# Fitting a minibinder to a plant lipid-transfer protein

How do you cover a greasy patch of protein surface while accommodating the charges around it? That is the problem at this site on a non-specific lipid-transfer protein from flowering plants (Mesangiospermae), whose helices present valine, leucine and isoleucine among arginines and aspartates.

Here is the target: MKIHPVKGDRRVVVDSISLVDRLGPCINYLRAVGPLSPECCRGVSSLNRAAETTSDRQTACRCLKSANRRIPGLNQGAASSLPGKCNVNIGYPISPSVDCSKVK

And here is our starting binder, 78 residues long: MDERRRERMKRELRRRLYELARRPGRPFSEEEAMEIYRNEREKLREEAEEEGMPVEEAFILLLMQRLAFLDVLEELAQ

The binder lays its third helix across the patch, with its second helix at one edge. Every structure and every effect on binding that we discuss is a computed guess, presumably a sensible one, and none is a measurement. Each round makes replacements in the binder's current lead, the best design so far, and is judged against it.

## Valine in place of Ile60

Ile60, on the third helix, rests against target Ser66, Ala67 and Arg70. With valine, the modelled interface improves, and this becomes the current lead. Valine keeps the same partners with one carbon fewer, so perhaps it fits more easily against the target helix.

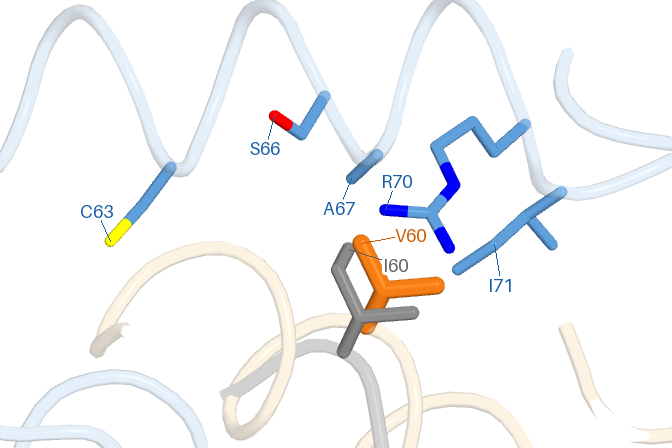
Valine (orange) in place of Ile60 (gray), with target residues in blue, including Ser66, Ala67 and Arg70. These views use one predicted model apiece and draw its polar contacts as dashes; only those that persist from model to model count as bonds in the text.

## Glutamate in place of Asp71

Asp71 pairs with target Arg31 in the starting model, but has no stable partner in the current lead. Glutamate is predicted to be neutral, so aspartate stays. Glu71 finds no lasting contact either, while binder Glu74 takes up Arg31. More than one acid can apparently serve that arginine.

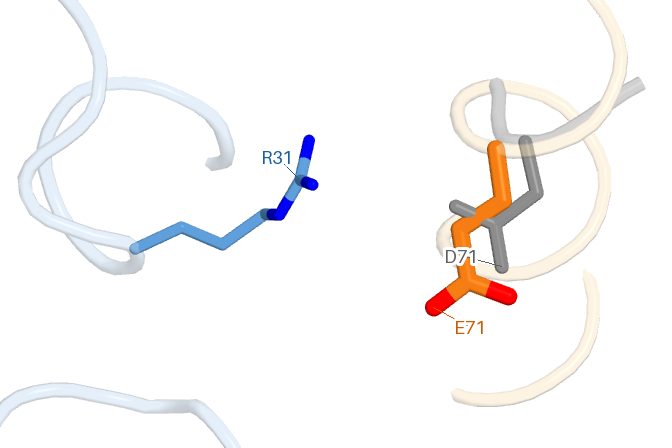
Glutamate in place of Asp71, with target Arg31.

## Tyrosine in place of Val55, valine in place of Met64

Val55 touches target Asp15, Thr59 and Cys63, and Met64 touches target Ile71. The predicted effect is negative, and we keep neither replacement. Yet tyrosine hydrogen-bonds to the target backbone at Val14, Asp15 and Ser16, and Val64 still reaches Ile71. Binder Arg41 does lose target Ile17, so the large ring may disturb the fit, but either replacement could be responsible.

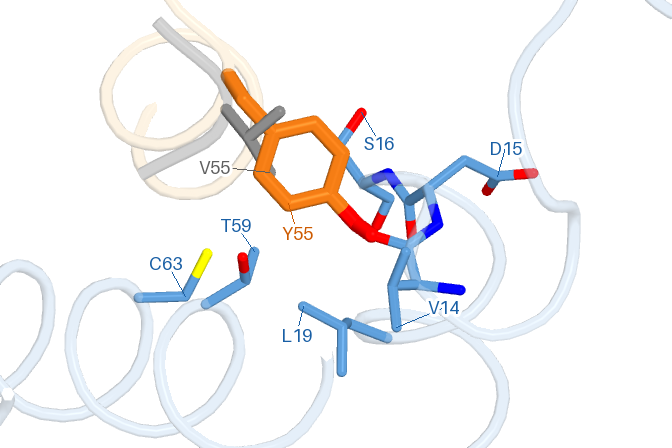
Tyrosine in place of Val55, with target Val14, Asp15, Ser16 and their neighbours.

## Arginine in place of Leu63, isoleucine in place of Leu70

Leu63 lies against target Ile27 and Ile71, while Leu70 only grazes target Ile27 and Asn28. The pair is predicted to be strongly deleterious and is dropped. The binder can no longer be placed reliably. Arginine is the likelier cause, since burying a charge among isoleucines strips away its water without supplying a partner.

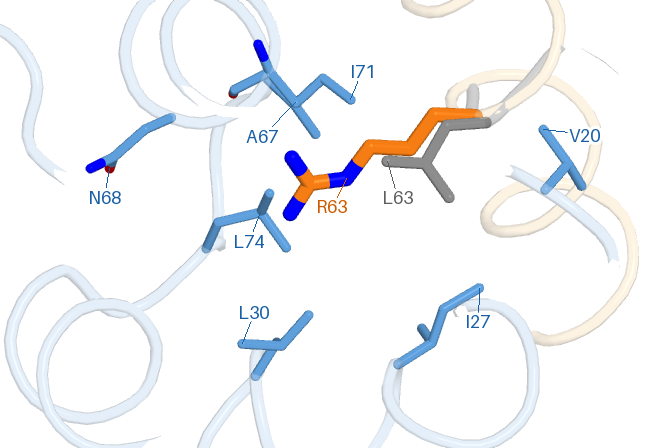
Arginine in place of Leu63, overlaid on the earlier pose, with target Val20, Ile27 and Ile71.

## Glycine in place of Phe59, serine in place of Arg66

Phe59 sits among target Leu19, Val20, Cys63 and Ala67, and Arg66 lies over target Gly24. The modelled interface deteriorates sharply, so the lead stands. No trustworthy arrangement of the two chains emerges. Glycine removes a large nonpolar surface and tends to loosen helices, which could explain this, although serine may contribute.

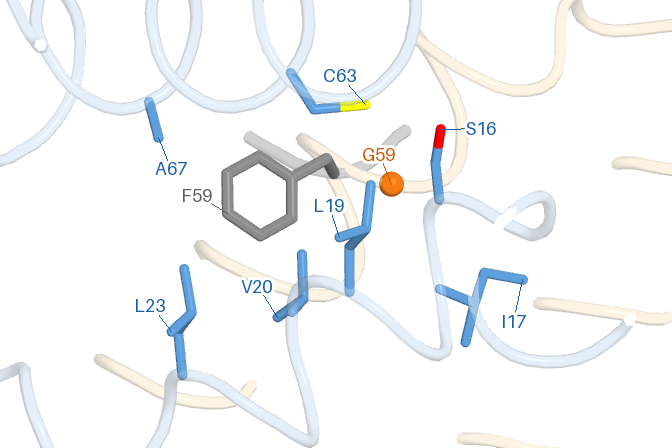
Glycine in place of Phe59, with target Leu19, Val20, Cys63 and Ala67.

## Methionine in place of both Leu62 and Leu70

Leu62 contacts target Ser16, Ile17 and Val20, and Leu70 brushes target Ile27 and Asn28. The predicted effect is negligible, and the leucines stay. Met62 gives up Val20, Met70 settles onto Ile27, and binder Arg66 leaves target Gly24. Small gains and losses plausibly cancel.

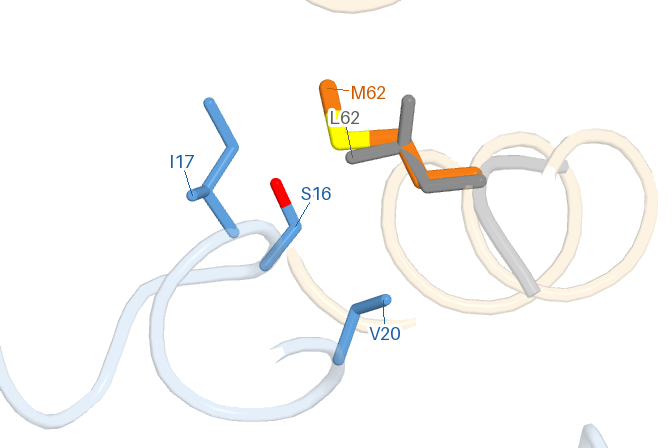
Methionine in place of Leu62, with target Ser16, Ile17 and Val20.

## Isoleucine in place of Leu67, tyrosine in place of Phe69

Leu67 meets target Ile27 and Arg31, whereas Phe69 has no regular contact with the target. This pair is predicted to be beneficial, and both replacements join Val60 in the current lead. Ile67 touches only Ile27, and Tyr69 remains outside the interface. That hints at the shape of residue 67, though this round cannot separate the two.

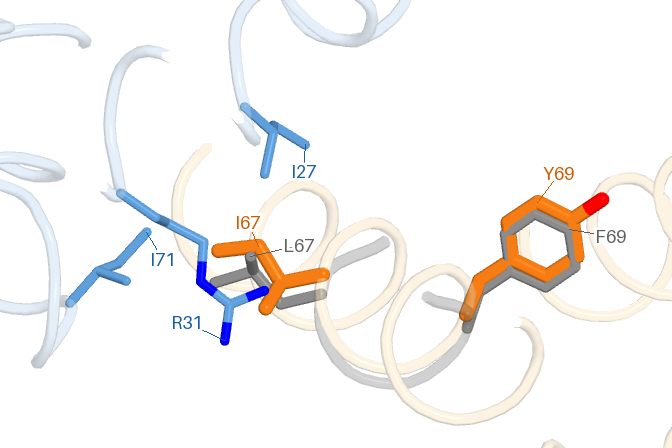
Isoleucine in place of Leu67 and tyrosine in place of Phe69, with target Ile27, Arg31 and Ile71.

## Leucine in place of Met64

Met64 leans on target Ile71. With leucine, the modelled interface is about as good as before, and we retain methionine. Leucine makes the same contact, suggesting that either nonpolar side chain can do this job.

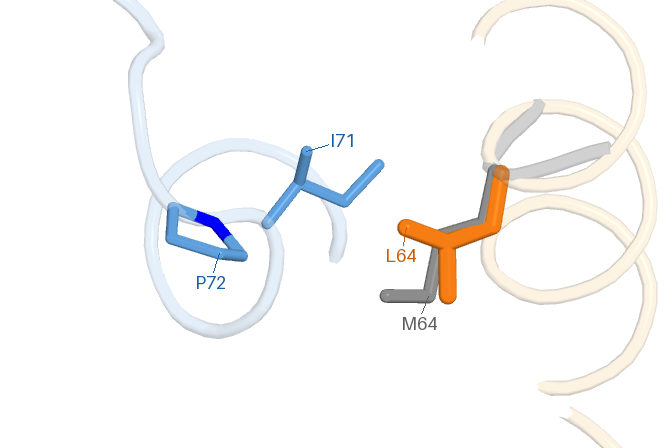
Leucine in place of Met64, with target Ile71 and Pro72.

## Histidine in place of Met1, glutamine in place of Arg41

Met1 has no settled target contact. Arg41, on the second helix, touches target Ile17 and forms a salt bridge with target Asp21. The predicted effect is strongly negative, and the pair is discarded. There is no dependable complex to inspect. Its location makes position 41 the natural suspect, but the two replacements are confounded.

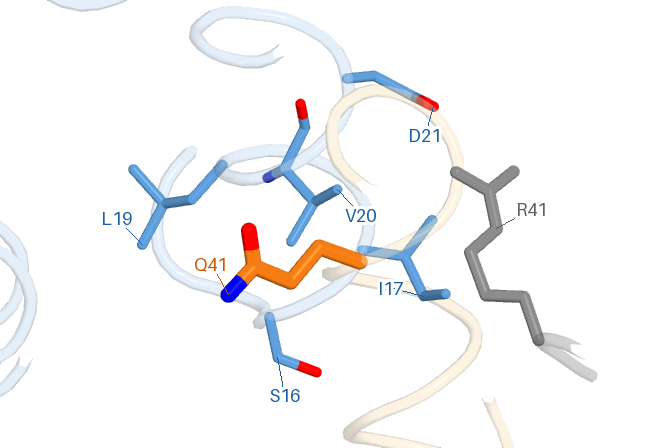
Glutamine in place of Arg41, overlaid on the earlier pose, with target Ile17, Val20 and Asp21.

## Isoleucine in place of Leu70

In the current lead, Leu70 rests on target Ile27. Isoleucine is predicted to be neutral and is not adopted. It keeps that contact, while binder Glu56 reaches target Ser66 and binder Glu74 hydrogen-bonds to target Asn28. This tolerance strengthens our suspicion of arginine in the earlier pairing of positions 63 and 70.

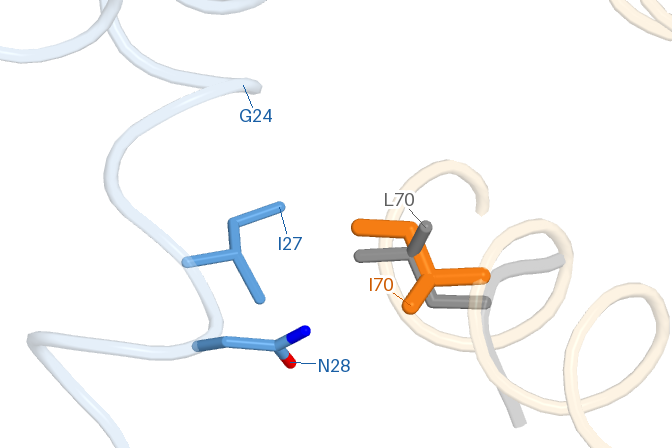
Isoleucine in place of Leu70, with target Gly24, Ile27 and Asn28.

## Methionine in place of Phe59

Phe59 now nestles among target Leu19, Val20, Cys63, Leu64 and Ala67. The modelled interface deteriorates with methionine, so the ring stays. Methionine picks up target Ser16 but loses Val20 and Leu64. A thin, flexible chain probably fills this hollow less well than a broad ring.

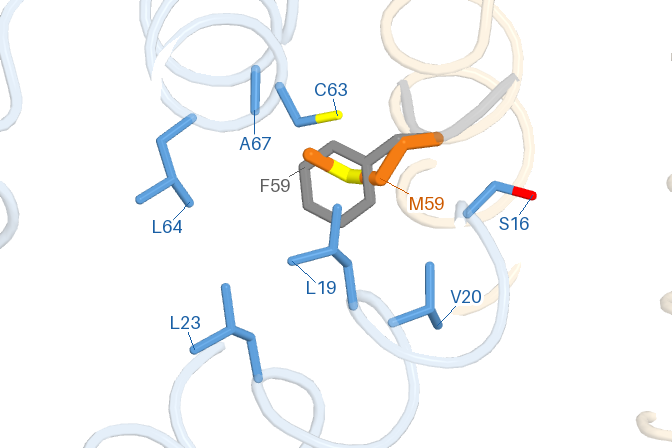
Methionine in place of Phe59, with target Ser16, Leu19, Val20, Cys63, Leu64 and Ala67.

## Aspartate in place of Ile67, glutamate in place of Asp71

Ile67 touches target Ile27, and in this lead Asp71 pairs with target Arg31. Together the replacements are predicted to be deleterious, and neither is kept. Asp67 takes over the salt bridge but abandons Ile27, Glu71 has no steady partner, and packing shifts along the helix. We seem to have spent a nonpolar contact merely to move a charge pair.

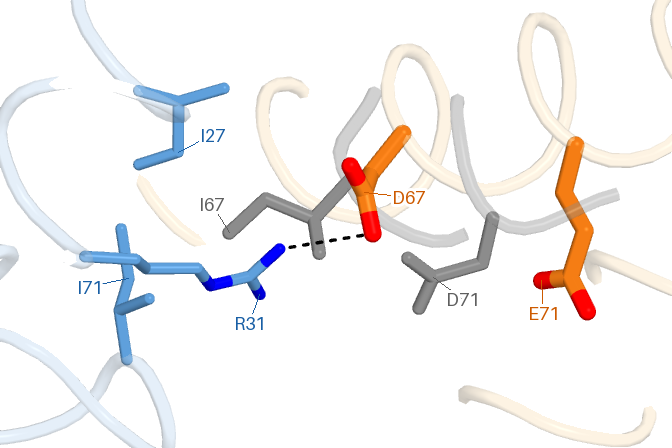
Aspartate in place of Ile67 and glutamate in place of Asp71, with target Ile27, Arg31 and Ile71.

## Glutamate in place of Met1, tryptophan in place of Arg41

Again, Met1 has no fixed partner, and Arg41 engages target Ile17 and Asp21. The predicted effect is severely negative, leaving the lead unchanged. The binder's placement becomes too uncertain to read contacts from. Tryptophan may be too bulky here, but we cannot exclude an effect of the glutamate.

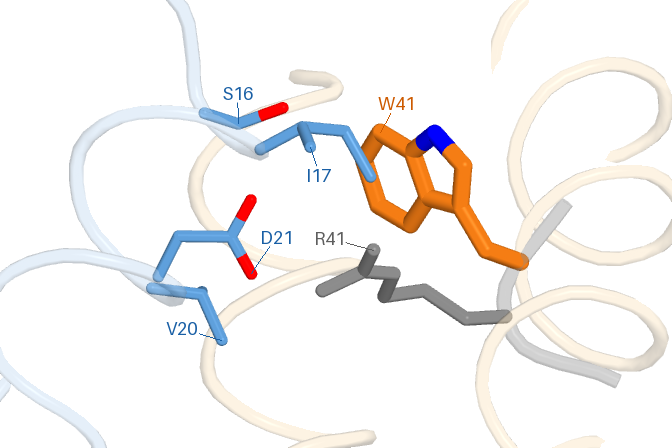
Tryptophan in place of Arg41, overlaid on the earlier pose, with target Ile17, Val20 and Asp21.

## Methionine in place of Arg41

This time Arg41, the partner of target Ile17 and Asp21, changes alone. The replacement is predicted to be neutral, and arginine stays. Met41 lies against target Val20, binder Arg38 takes over Asp21, and binder Arg6 comes near the like charge of target Arg70. So the salt bridge from position 41 looks dispensable, at least when new packing and a neighbour compensate.

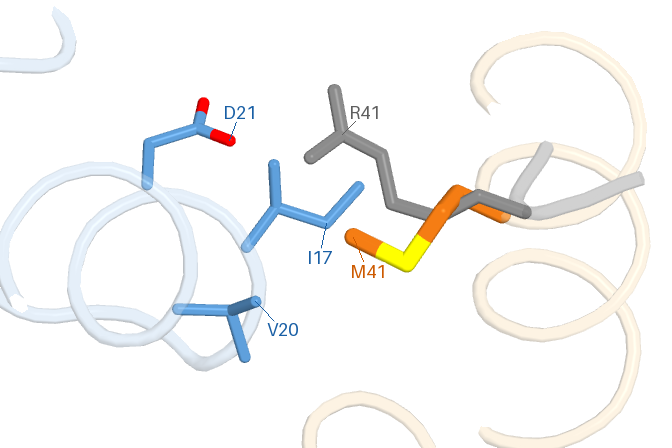
Methionine in place of Arg41, with target Ile17, Val20 and Asp21.

## Asparagine in place of Arg41, valine in place of Ile67

Here we shorten both Arg41, beside target Ile17 and Asp21, and Ile67, beside target Ile27. The modelled interface deteriorates, and we drop both. Asn41 makes no consistent contact, Val67 touches target Ile27 and Arg31, and binder Arg66 and Leu70 slip off Ile27. Lost reach at either position could be the reason.

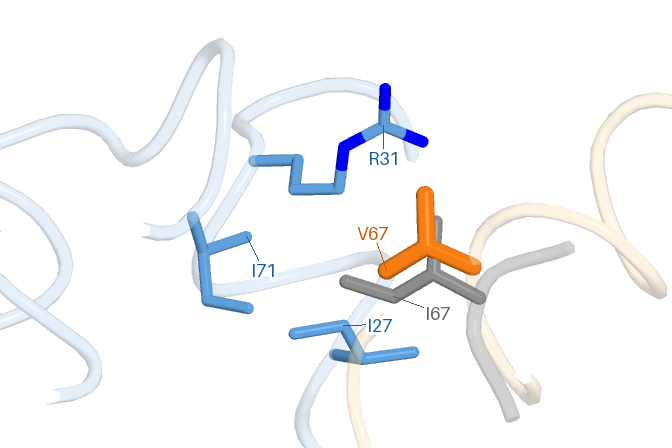
Valine in place of Ile67, with target Ile27, Arg31 and Ile71.

## Tyrosine in place of Met1, glutamine in place of Leu62

Met1 holds nothing on the target, while Leu62 meets target Ser16 and Ile17. The modelled interface holds roughly steady, as does our choice of lead. Tyr1 stays unengaged, and Gln62 only skims target Ser16, Ile17 and Val20. Close packing at position 62 appears to be optional.

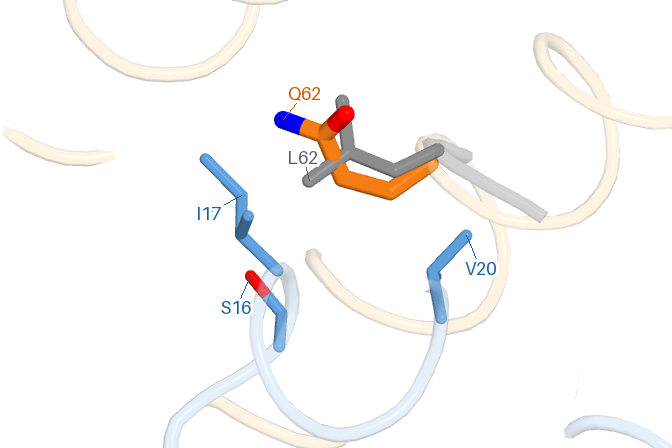
Glutamine in place of Leu62, with target Ser16, Ile17 and Val20.

## Leucine in place of Ile67

Ile67, resting on target Ile27, returns to leucine while Tyr69 remains. The predicted effect is negative, so isoleucine stays. Leucine again touches both Ile27 and Arg31 of the target. This isolates a benefit of isoleucine, perhaps from branching nearer the backbone, though the contacts alone do not explain it.

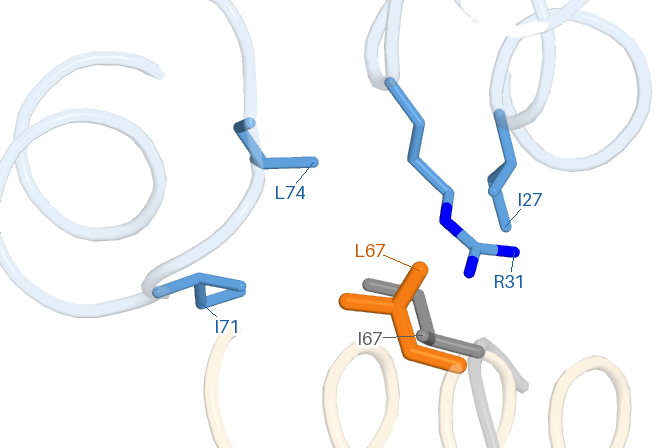
Leucine in place of Ile67, with target Ile27, Arg31, Ile71 and Leu74.

## What this target wants from a binder

The best design overall is: MDERRRERMKRELRRRLYELARRPGRPFSEEEAMEIYRNEREKLREEAEEEGMPVEEAFVLLLMQRIAYLDVLEELAQ

It carries valine in place of Ile60, isoleucine in place of Leu67 and tyrosine in place of Phe69. Its interface is modelled with confidence and improves greatly on the start, though we have no evidence that Tyr69 helps by itself.

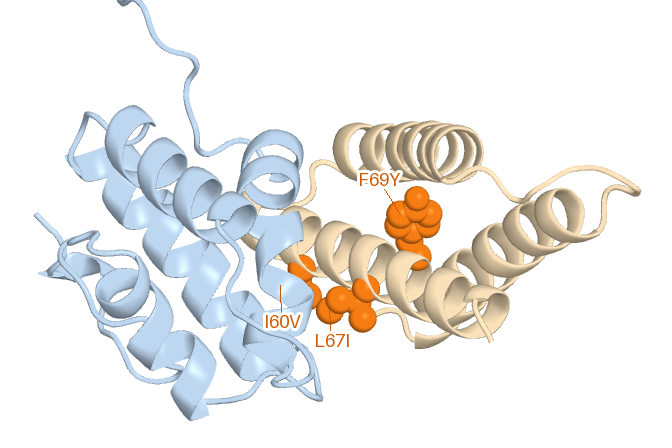
The whole final complex, with the target pale blue, the binder pale orange, and binder Val60, Ile67 and Tyr69 as orange spheres.

The predictions favor a well-shaped nonpolar face on the binder's third helix. They prefer the ring of Phe59 in the hollow around target Leu19, Val20 and Cys63, compact Val60 against target Ala67, and Ile67 on target Ile27. Position 63, spanning target Ile27 and Ile71, probably needs to stay nonpolar, as leucine is.

Around that core, the favored design matches charges: binder Arg41, Glu56 and Asp71 pair with target Asp21, Arg62 and Arg31, respectively. Position 41 also accepts long, nonpolar methionine, whereas designs with glutamine, asparagine or tryptophan there fare worse, each alongside a second replacement. Positions 62, 64 and 70 allow some variation.

The predictions argue against shrinking Phe59 or putting charge on the nonpolar face and, less certainly, against a large ring at position 55. An extra hydrogen bond or a relocated salt bridge is no guarantee of progress here, and the predicted gains are best traced to small changes in the shape of nonpolar side chains.